# Fitting a helical minibinder to a Eubacteriales phosphohydrolase

Target phosphohydrolase, possibly one domain of the full protein: MSPLNDPREALRRALQYDAGDPKRIQHLIMVYAFAEMIADGEHLPDAQRRVLLTAAALHDIGIHNAQLHYGSSAGKYQELEGPPVVCQLLADWPKDFVEEVCDLVARHHTYTGVDRLTLRILIEADFLVNAYEEGLSEEAVQAGREKLFTTATGKRLLQMLYAV

Starting binder, 68 residues: MKSLEEELEEAFEQLGKKFERLEKLMEKYEASKDGEEKEKLKEEIKNARKSIEELQQRIVRLALKILQ

Predicted starting complex, target first:
Amino acid sequence: MSPLNDPREALRRALQYDAGDPKRIQHLIMVYAFAEMIADGEHLPDAQRRVLLTAAALHDIGIHNAQLHYGSSAGKYQELEGPPVVCQLLADWPKDFVEEVCDLVARHHTYTGVDRLTLRILIEADFLVNAYEEGLSEEAVQAGREKLFTTATGKRLLQMLYAV
Amino acid sequence: MKSLEEELEEAFEQLGKKFERLEKLMEKYEASKDGEEKEKLKEEIKNARKSIEELQQRIVRLALKILQ
Repeated sequence: MSPLNDPREALRRALQYDAGDPKRIQHLIMVYAFAEMIADGEHLPDAQRRVLLTAAALHDIGIHNAQLHYGSSAGKYQELEGPPVVCQLLADWPKDFVEEVCDLVARHHTYTGVDRLTLRILIEADFLVNAYEEGLSEEAVQAGREKLFTTATGKRLLQMLYAV
Repeated sequence: MKSLEEELEEAFEQLGKKFERLEKLMEKYEASKDGEEKEKLKEEIKNARKSIEELQQRIVRLALKILQ
């Protein structure tokens, strides 16, 4: 029996699913690490922390199917293709928990109507990694900070990595 | 003898500690009024960021070994 609601097990399964794609593996690991740091800095309760970190591990899980089915890995296609893969990989997990995870995965590129801290933290963690991977200018990083960031911890991490 | 999973967990802990170190360097930089000290701190910050990148690469390698 797999550990129930253990985000590290979700991470392990995500790594297996993405085997052979080291760029995706590097991305998901770093998003997971930043999400954990922000959640801890914001004192996220354990139940929400488990949902968030599981979603962080699985947030890009729809990329391969989005590329395969739509010829594009654009955010909206990832959001459509992610939840079915999450349900497949976590088929032995509690359904209510998996539904919460799928909700975050389905919305992690949707920056309007952000109504919960878990989704906010996931968006912030994903931006921290994407800004590095894309080599965003200081101006683009500042625009992203203003548009996407609300947590003190996330803003601090962004400053530490991209400002002097 | 540590398992690969234990090494990965320790690497995540080390990553957190490296960010704590970077935070302290940034605080010193922001507080400093000495231009020579600020230039030294800039170099330390650059090195701390590189150390974080190197640890990230090690974490990826550990994850790949666990998959094997």

The site on the target is mostly helical and draws on two stretches of its chain, Arg8 to Met37 and Arg156 to Leu161. Every structure and outcome here is computed, and none rests on a binding measurement. Each round makes one or more mutations in the binder, working from the best design so far and being compared with it.

## The binder's two helices

What do L22F, E30Y and R49I do together? Binder Leu22 and Glu30 lie in helix 1 and Arg49 in helix 2, but their partners are unknown because the starting design cannot be placed reliably on the target. The variant is disfavored by the calculation, so the starting design stays. It has no dependable placement either, leaving no contacts to explain why these more hydrophobic side chains fare worse.

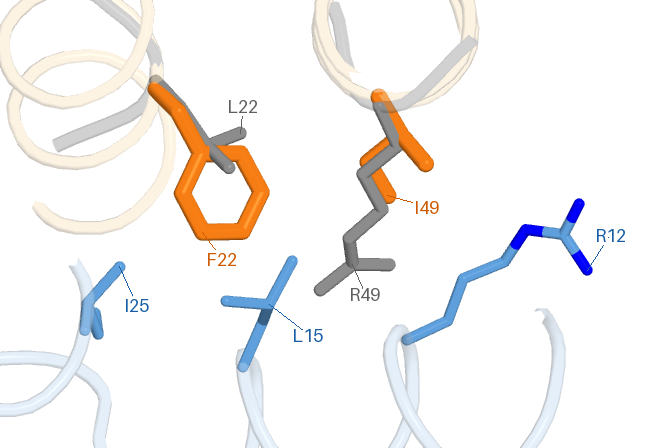
R49I and L22F with target Arg12, Leu15 and Ile25, the old binder laid onto the new pose, with old side chains gray, new ones orange and target residues blue. Only one of the repeated predictions is pictured each time, with dashes for its possible hydrogen bonds; a bond that most other predictions lack is treated as absent in the text.

How does the design respond to E9D, R49K and L67V? Binder Glu9 is in helix 1, Arg49 and Leu67 are in helix 2, and again no contacts can be assigned. Predicted affinity is far higher, and all three mutations are carried forward. The binder now settles into place: Asp9 forms a salt bridge with target Arg8, Lys49 grazes target Met160, and Val67 rests against target Leu15 and Ala19. Shorter side chains of similar chemistry may fit more easily, though this round cannot apportion the credit.

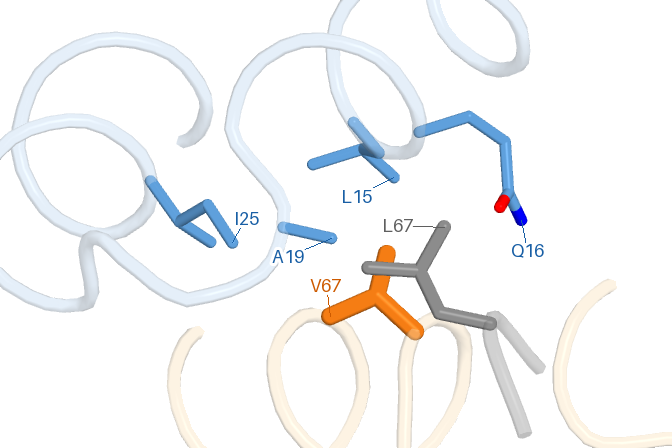
L67V beside target Leu15, Gln16, Ala19 and Ile25.

What follows from F12E, L22Y and L64F? Binder Phe12 lies against target Arg8, Ile29, Tyr32 and Ala33, Leu22 meets target Met160, and Leu64 meets target Pro22 and Ile25. The modelled interface deteriorates severely, and the mutations are dropped. The binder no longer has a reliable position. Putting a charged carboxylate where a ring covered mostly nonpolar surface is a plausible cause, although the mutations are not separated here.

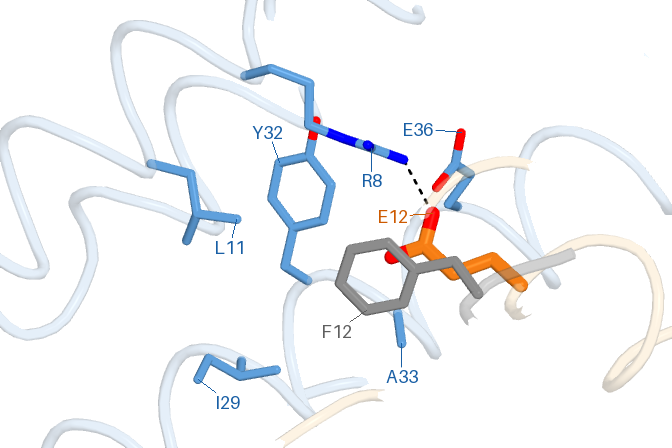
F12E among target Arg8, Leu11, Ile29, Tyr32, Ala33 and Glu36.

And what of D9E, F19Y and L64Y? Binder Asp9 pairs with target Arg8, Leu64 touches target Pro22 and Ile25, and Phe19, midway along helix 1, sits among target Phe34, Met37, Leu157, Met160 and Leu161. Predicted affinity falls steeply, so the best design so far stands.

Glu9 still touches target Arg8, but without the salt bridge, and binder Glu5 loses its bridge to target Arg12. Tyr19 gives up target Met160 and Leu161, while Tyr64 keeps the leucine's partners. The cost could come from a hydroxyl entering a hydrophobic pocket, from the lost charge pairs, or from both.

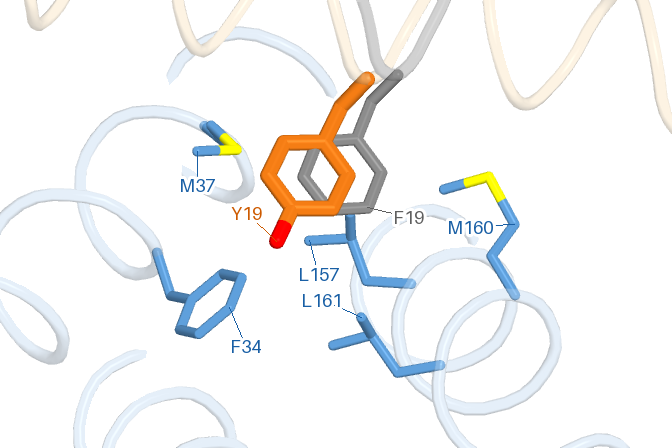
F19Y among target Phe34, Met37, Leu157, Met160 and Leu161.

## The end of helix 2 and the face of helix 1

What does V67A do alone? Binder Val67, near the end of helix 2, contacts target Leu15 and Ala19. The modelled interface improves, and this becomes the best design so far. Ala67 keeps both partners, and neighboring binder Ile66 now reaches target Leu15 too. A lone methyl group probably lets the helix end lie closer, and alanine also suits a helix better than branched valine does.

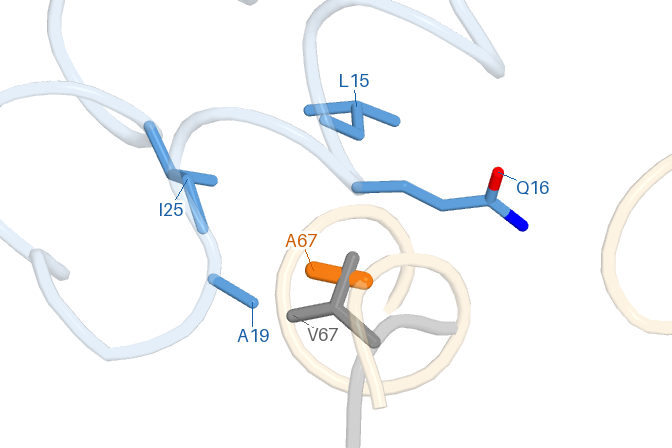
V67A beside target Leu15, Gln16, Ala19 and Ile25.

How do E5F, L15I and F19R fare? Along helix 1, binder Glu5 bridges to target Arg12, binder Leu15 touches target Met37, and Phe19 occupies the pocket around target Phe34 and Leu157. The combination is strongly disfavored by the calculation and is discarded. No trustworthy arrangement of the complex emerges. Burying arginine's charge in that pocket is likely to be costly, but phenylalanine at position 5 also rules out a salt bridge, and isoleucine reshapes position 15.

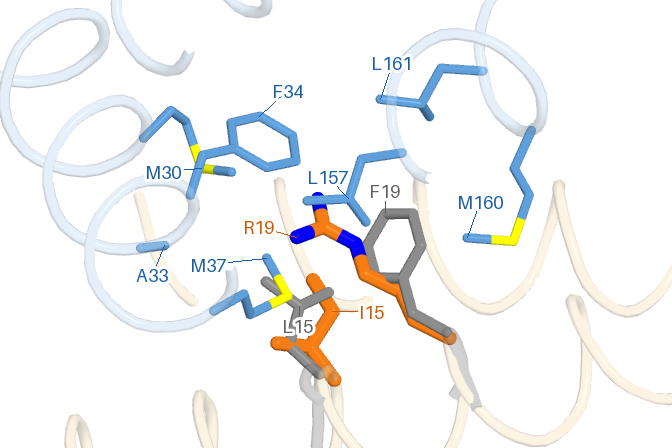
F19R and L15I, with the variant laid onto the earlier design's pose, near target Phe34, Met37, Leu157 and Met160.

What happens with L64Y by itself? Binder Leu64 leans on target Pro22 and Ile25. Predicted affinity is about the same, and leucine stays. Tyr64 meets the same partners, while binder Ile66 adds a contact with target Arg12. There seems to be room for a ring here, which points toward D9E or F19Y as the source of the earlier loss in their company.

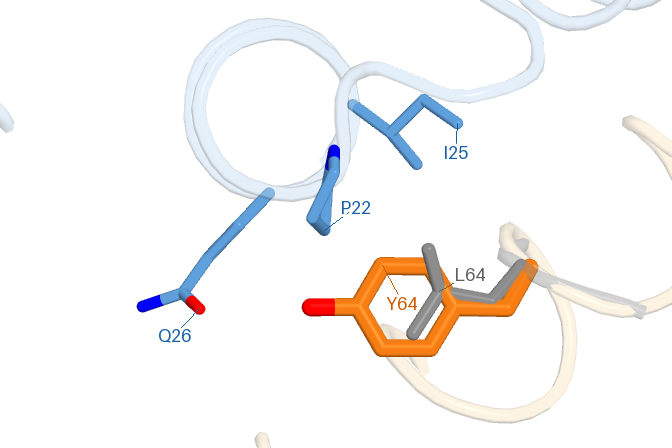
L64Y beside target Pro22, Ile25 and Gln26.

What is the effect of F12Y, which adds a hydroxyl? In the best design so far, binder Phe12 nestles among target Leu11, Ile29, Tyr32 and Ala33. Predicted affinity is much lower, so phenylalanine is retained.

Tyr12 makes a hydrogen bond to the backbone of target Ile29 and touches target Arg8, Tyr32 and Ala33. Its packing with target Leu11 and Ile29 is gone, however, as is the bridge from binder Glu5 to target Arg12. Accommodating the hydroxyl apparently shifts the ring, and the new hydrogen bond does not seem to repay what is disturbed.

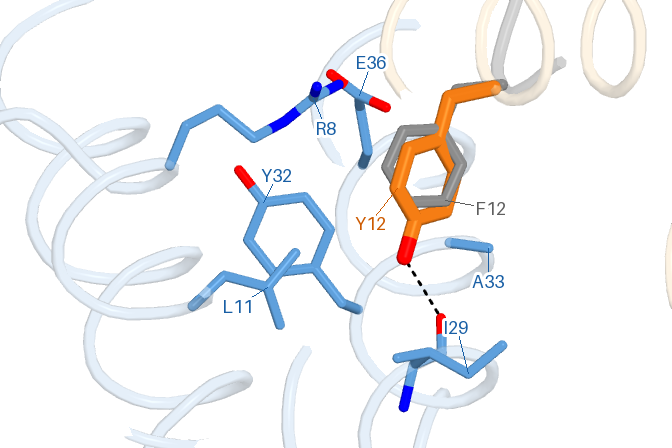
F12Y among target Arg8, Leu11, Ile29, Tyr32 and Ala33.

Where does A67L lead? Binder Ala67 sits against target Leu15 and Ala19. The modelled interface deteriorates sharply, and alanine remains. Leu67 touches target Leu15 and Gln16 but leaves Ala19, while binder Leu64 loses target Pro22 and binder Ile66 loses target Leu15. Farther away, binder Glu23 and Tyr29 gain packing with target Arg156 and Val164, respectively. The larger side chain probably props the end of helix 2 away from the target, consistent with alanine also outranking valine.

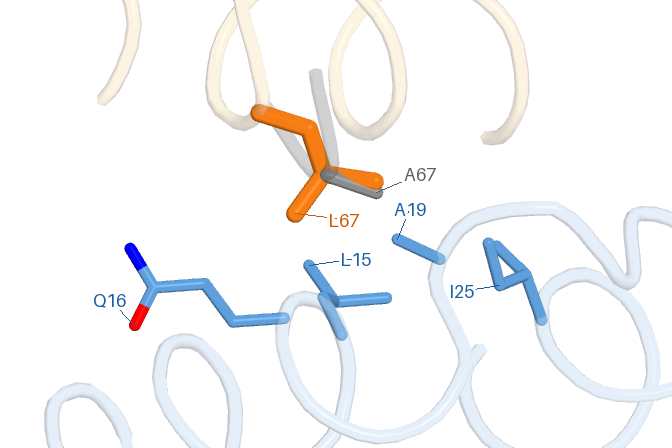
A67L beside target Leu15, Gln16, Ala19 and Ile25.

## Around target Arg156, Met160 and Pro22

How does L22W change things? Binder Leu22 touches only target Met160. Predicted affinity holds roughly level, and the mutation is not kept. Trp22 spreads over target Arg156, Gln159 and Met160, and binder Glu30 gains a salt bridge with that arginine. Meanwhile binder Phe19 trades target Phe34 and Leu161 for Thr153 and Arg156, and the bridge from binder Glu5 to target Arg12 breaks. Gains at this edge may simply offset losses elsewhere.

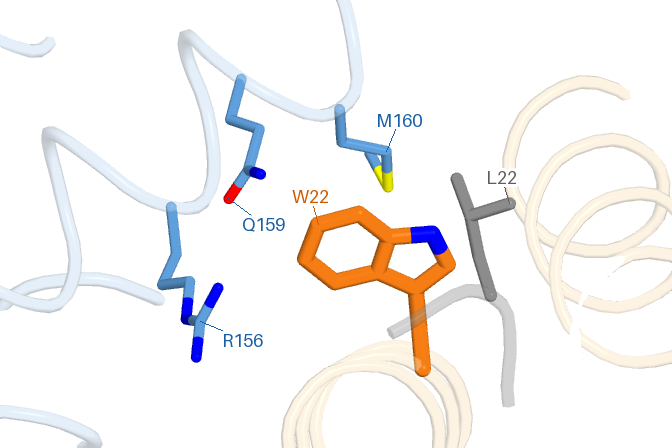
L22W beside target Arg156, Gln159 and Met160.

What comes of F19Q, E23D and I59A? Binder Phe19 fills its hydrophobic pocket, Glu23 pairs with target Arg156 and touches Met160, and Ile59 in helix 2 covers target Ile29. Predicted affinity falls a long way, and the set is rejected. The variant cannot be positioned with confidence. Polar glutamine and small alanine both remove nonpolar surface, which may explain the result, though a contribution from the shorter acid cannot be excluded.

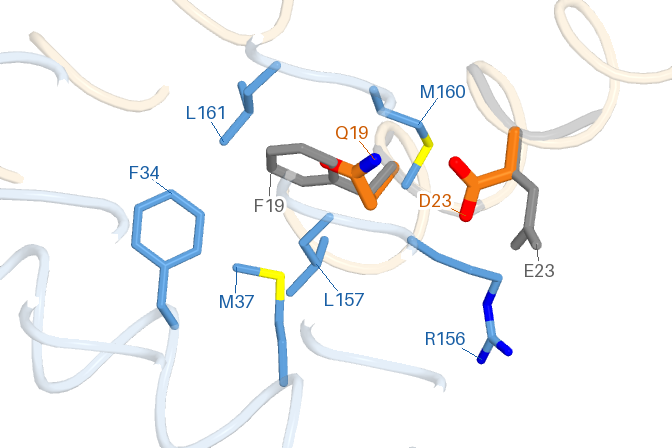
F19Q and E23D, with the variant laid onto the earlier design's pose, near target Phe34, Met37, Arg156 and Met160.

What do G16A, S32T and L64Y bring? Binder Gly16 in helix 1 just brushes target Met37, Ser32 in the loop has no lasting partner, and Leu64 meets target Pro22 and Ile25. The calculation shows no real preference, so nothing is carried forward. Ala16 now rests on target Met37, Thr32 remains unengaged, and Tyr64 adds a hydrogen bond to the backbone of target Pro22 while keeping both partners. The contacts do not explain why these additions bring no gain.

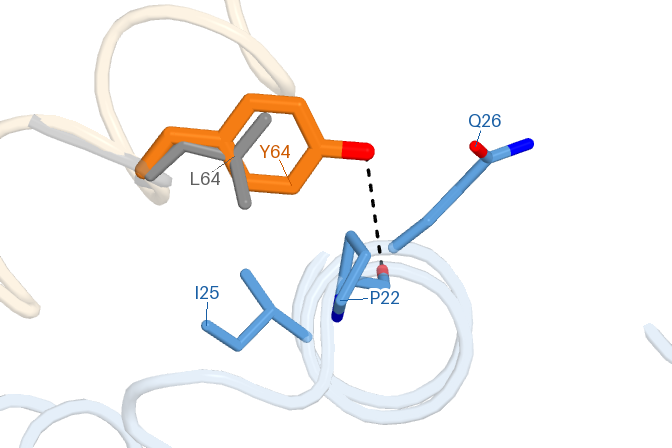
L64Y with target Pro22, Ile25 and Gln26.

Does the picture change with Q14A, E23S and L64Y? Binder Gln14 in helix 1 makes no persistent contact, Glu23 engages target Arg156 and Met160, and Leu64 lies on target Pro22 and Ile25. Predicted affinity is essentially unchanged, and the best design so far stays. Ser23 replaces the salt bridge with hydrogen bonds to target Arg156, including a backbone one, and still touches Met160. Ala14 stays free and Tyr64 keeps the same partners. Hydrogen bonding may be an adequate substitute for this charge pair.

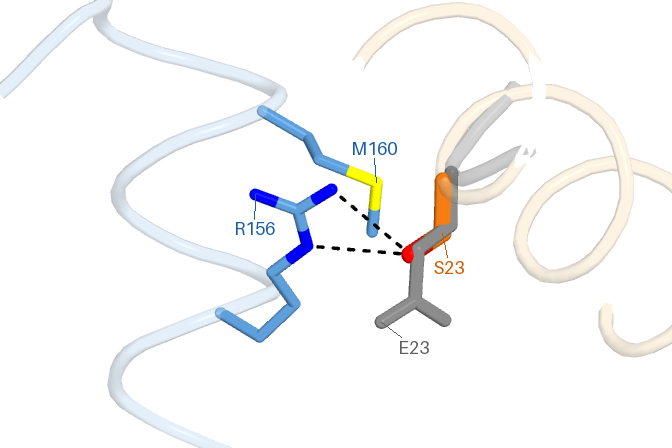
E23S beside target Arg156 and Met160.

How about E27D, K33G and L64Y? Neither binder Glu27 in helix 1 nor Lys33 in the loop holds a regular contact, whereas Leu64 touches target Pro22 and Ile25. The modelled interface is about as good as before, and the mutations are left behind. Asp27 forms a salt bridge with target Arg156, against which binder Glu23 now also packs. Gly33 finds no partner, and Tyr64 sits as leucine did. A salt bridge at the edge may add little because water already solvates both charges well.

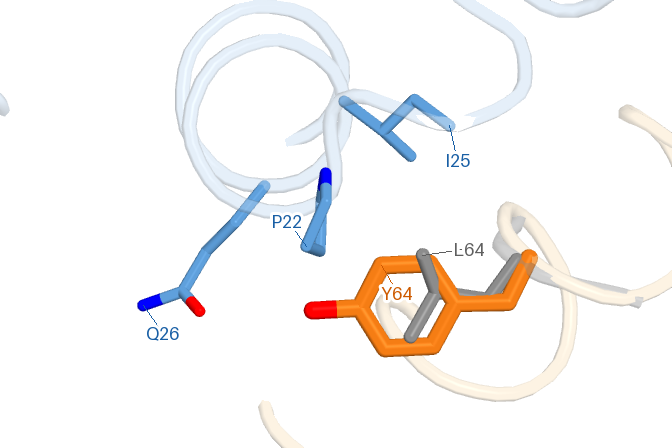
L64Y next to target Pro22, Ile25 and Gln26.

What results from L22E, E23F and V60K? Binder Leu22 and Glu23 both touch target Met160, Glu23 also pairs with target Arg156, and Val60 in helix 2 meets target Gln26. This variant is heavily disfavored by the calculation and is set aside. Its placement is too uncertain to yield contacts. Introducing charges at two nonpolar contact positions, 22 and 60, is a reasonable suspect, but no mutation can be singled out.

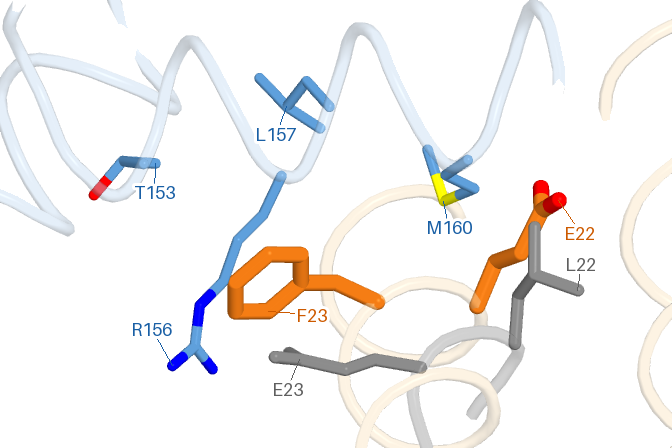
E23F and L22E near target Thr153, Arg156, Leu157 and Met160.

What does E23W do on its own? Binder Glu23 offers a negative charge to target Arg156 and lies against Met160. Predicted affinity scarcely moves, so glutamate is kept. Trp23 lies across target Arg156, Gln159 and Met160, and its broad ring plausibly compensates for the missing salt bridge. This makes the loss of that bridge an unlikely sole explanation for the previous round.

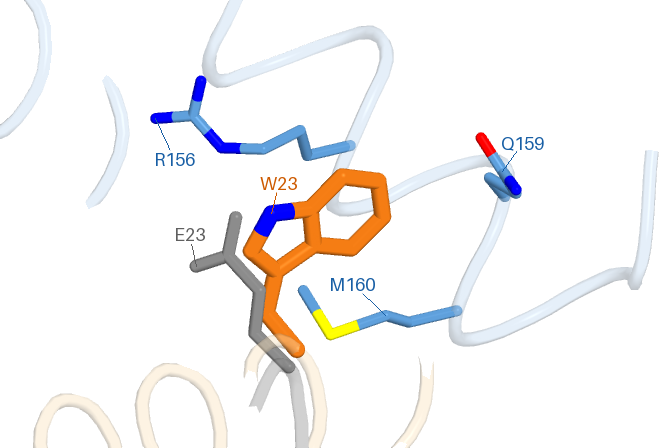
E23W beside target Arg156, Gln159 and Met160.

How does L64F behave alone? Binder Leu64 contacts target Pro22 and Ile25. The calculation rates the two designs about equally, and leucine remains. Phe64 keeps the same partners, suggesting an open surface that accepts either shape. The earlier loss with F12E, L22Y and L64F therefore more likely arises in helix 1.

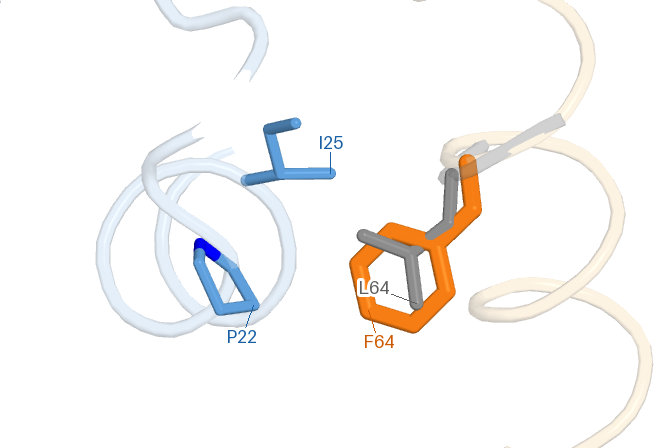
L64F beside target Pro22 and Ile25.

What happens with L8R, F19L and L64I? Binder Leu8 in helix 1 skims target Leu11 and Ile29, Phe19 sits among target Phe34, Met37, Leu157, Met160 and Leu161, and Leu64 meets target Pro22 and Ile25. Predicted affinity is far lower, and the mutations are not adopted. The binder finds no well-defined position. Leucine may underfill the pocket despite being hydrophobic, or arginine at position 8 may bring charge too near nonpolar surface. Neither effect is isolated from that of Ile64.

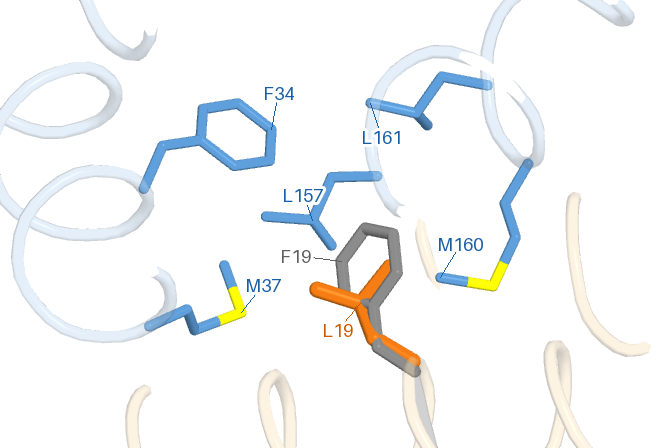
F19L, with the variant laid onto the earlier design's pose, among target Phe34, Met37, Leu157, Met160 and Leu161.

## The whole interface

The best design overall carries E9D, R49K and L67A, the last reached by way of valine. Its predicted affinity is far higher than the starting design's, and its interface is modelled with confidence.

Final binder: MKSLEEELDEAFEQLGKKFERLEKLMEKYEASKDGEEKEKLKEEIKNAKKSIEELQQRIVRLALKIAQ

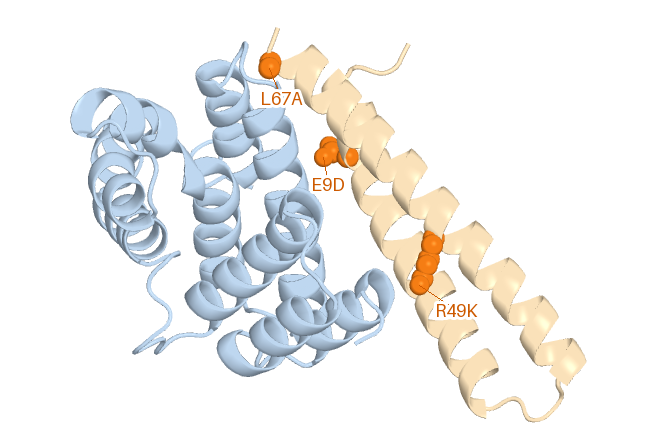
The whole final complex, with the target pale blue, the binder pale orange and the side chains that differ from the start as orange spheres.

The predictions favor a binder whose first helix presents two phenylalanines: Phe12 against target Leu11, Ile29, Tyr32 and Ala33, and Phe19 among target Phe34, Met37, Leu157, Met160 and Leu161. The evidence is direct at position 12, where even tyrosine is strongly disfavored. Every replacement at position 19 also accompanies a large predicted loss, but always alongside other mutations. Binder Leu15 extends the nonpolar face over target Met37, and Leu22 and Met26 cover target Met160. Acids at binder positions 5 and 9 pair with target Arg12 and Arg8, though neither is tested alone.

On helix 2, binder Gln56, Ile59, Val60 and Ala63 line up along target Met30, Ile29, Gln26 and Leu15. The clearest preference is for a small residue at position 67, where alanine outranks valine and leucine and appears to let Ile66 join the interface. Other positions are permissive: leucine, phenylalanine or tyrosine at 64, leucine or tryptophan at 22, and glutamate, serine or tryptophan at 23. Extra contacts there bring no clear predicted gain. The calculations favor keeping both phenylalanines and the acids near the start of helix 1, while avoiding new charges or hydroxyls in the hydrophobic center and bulk at position 67.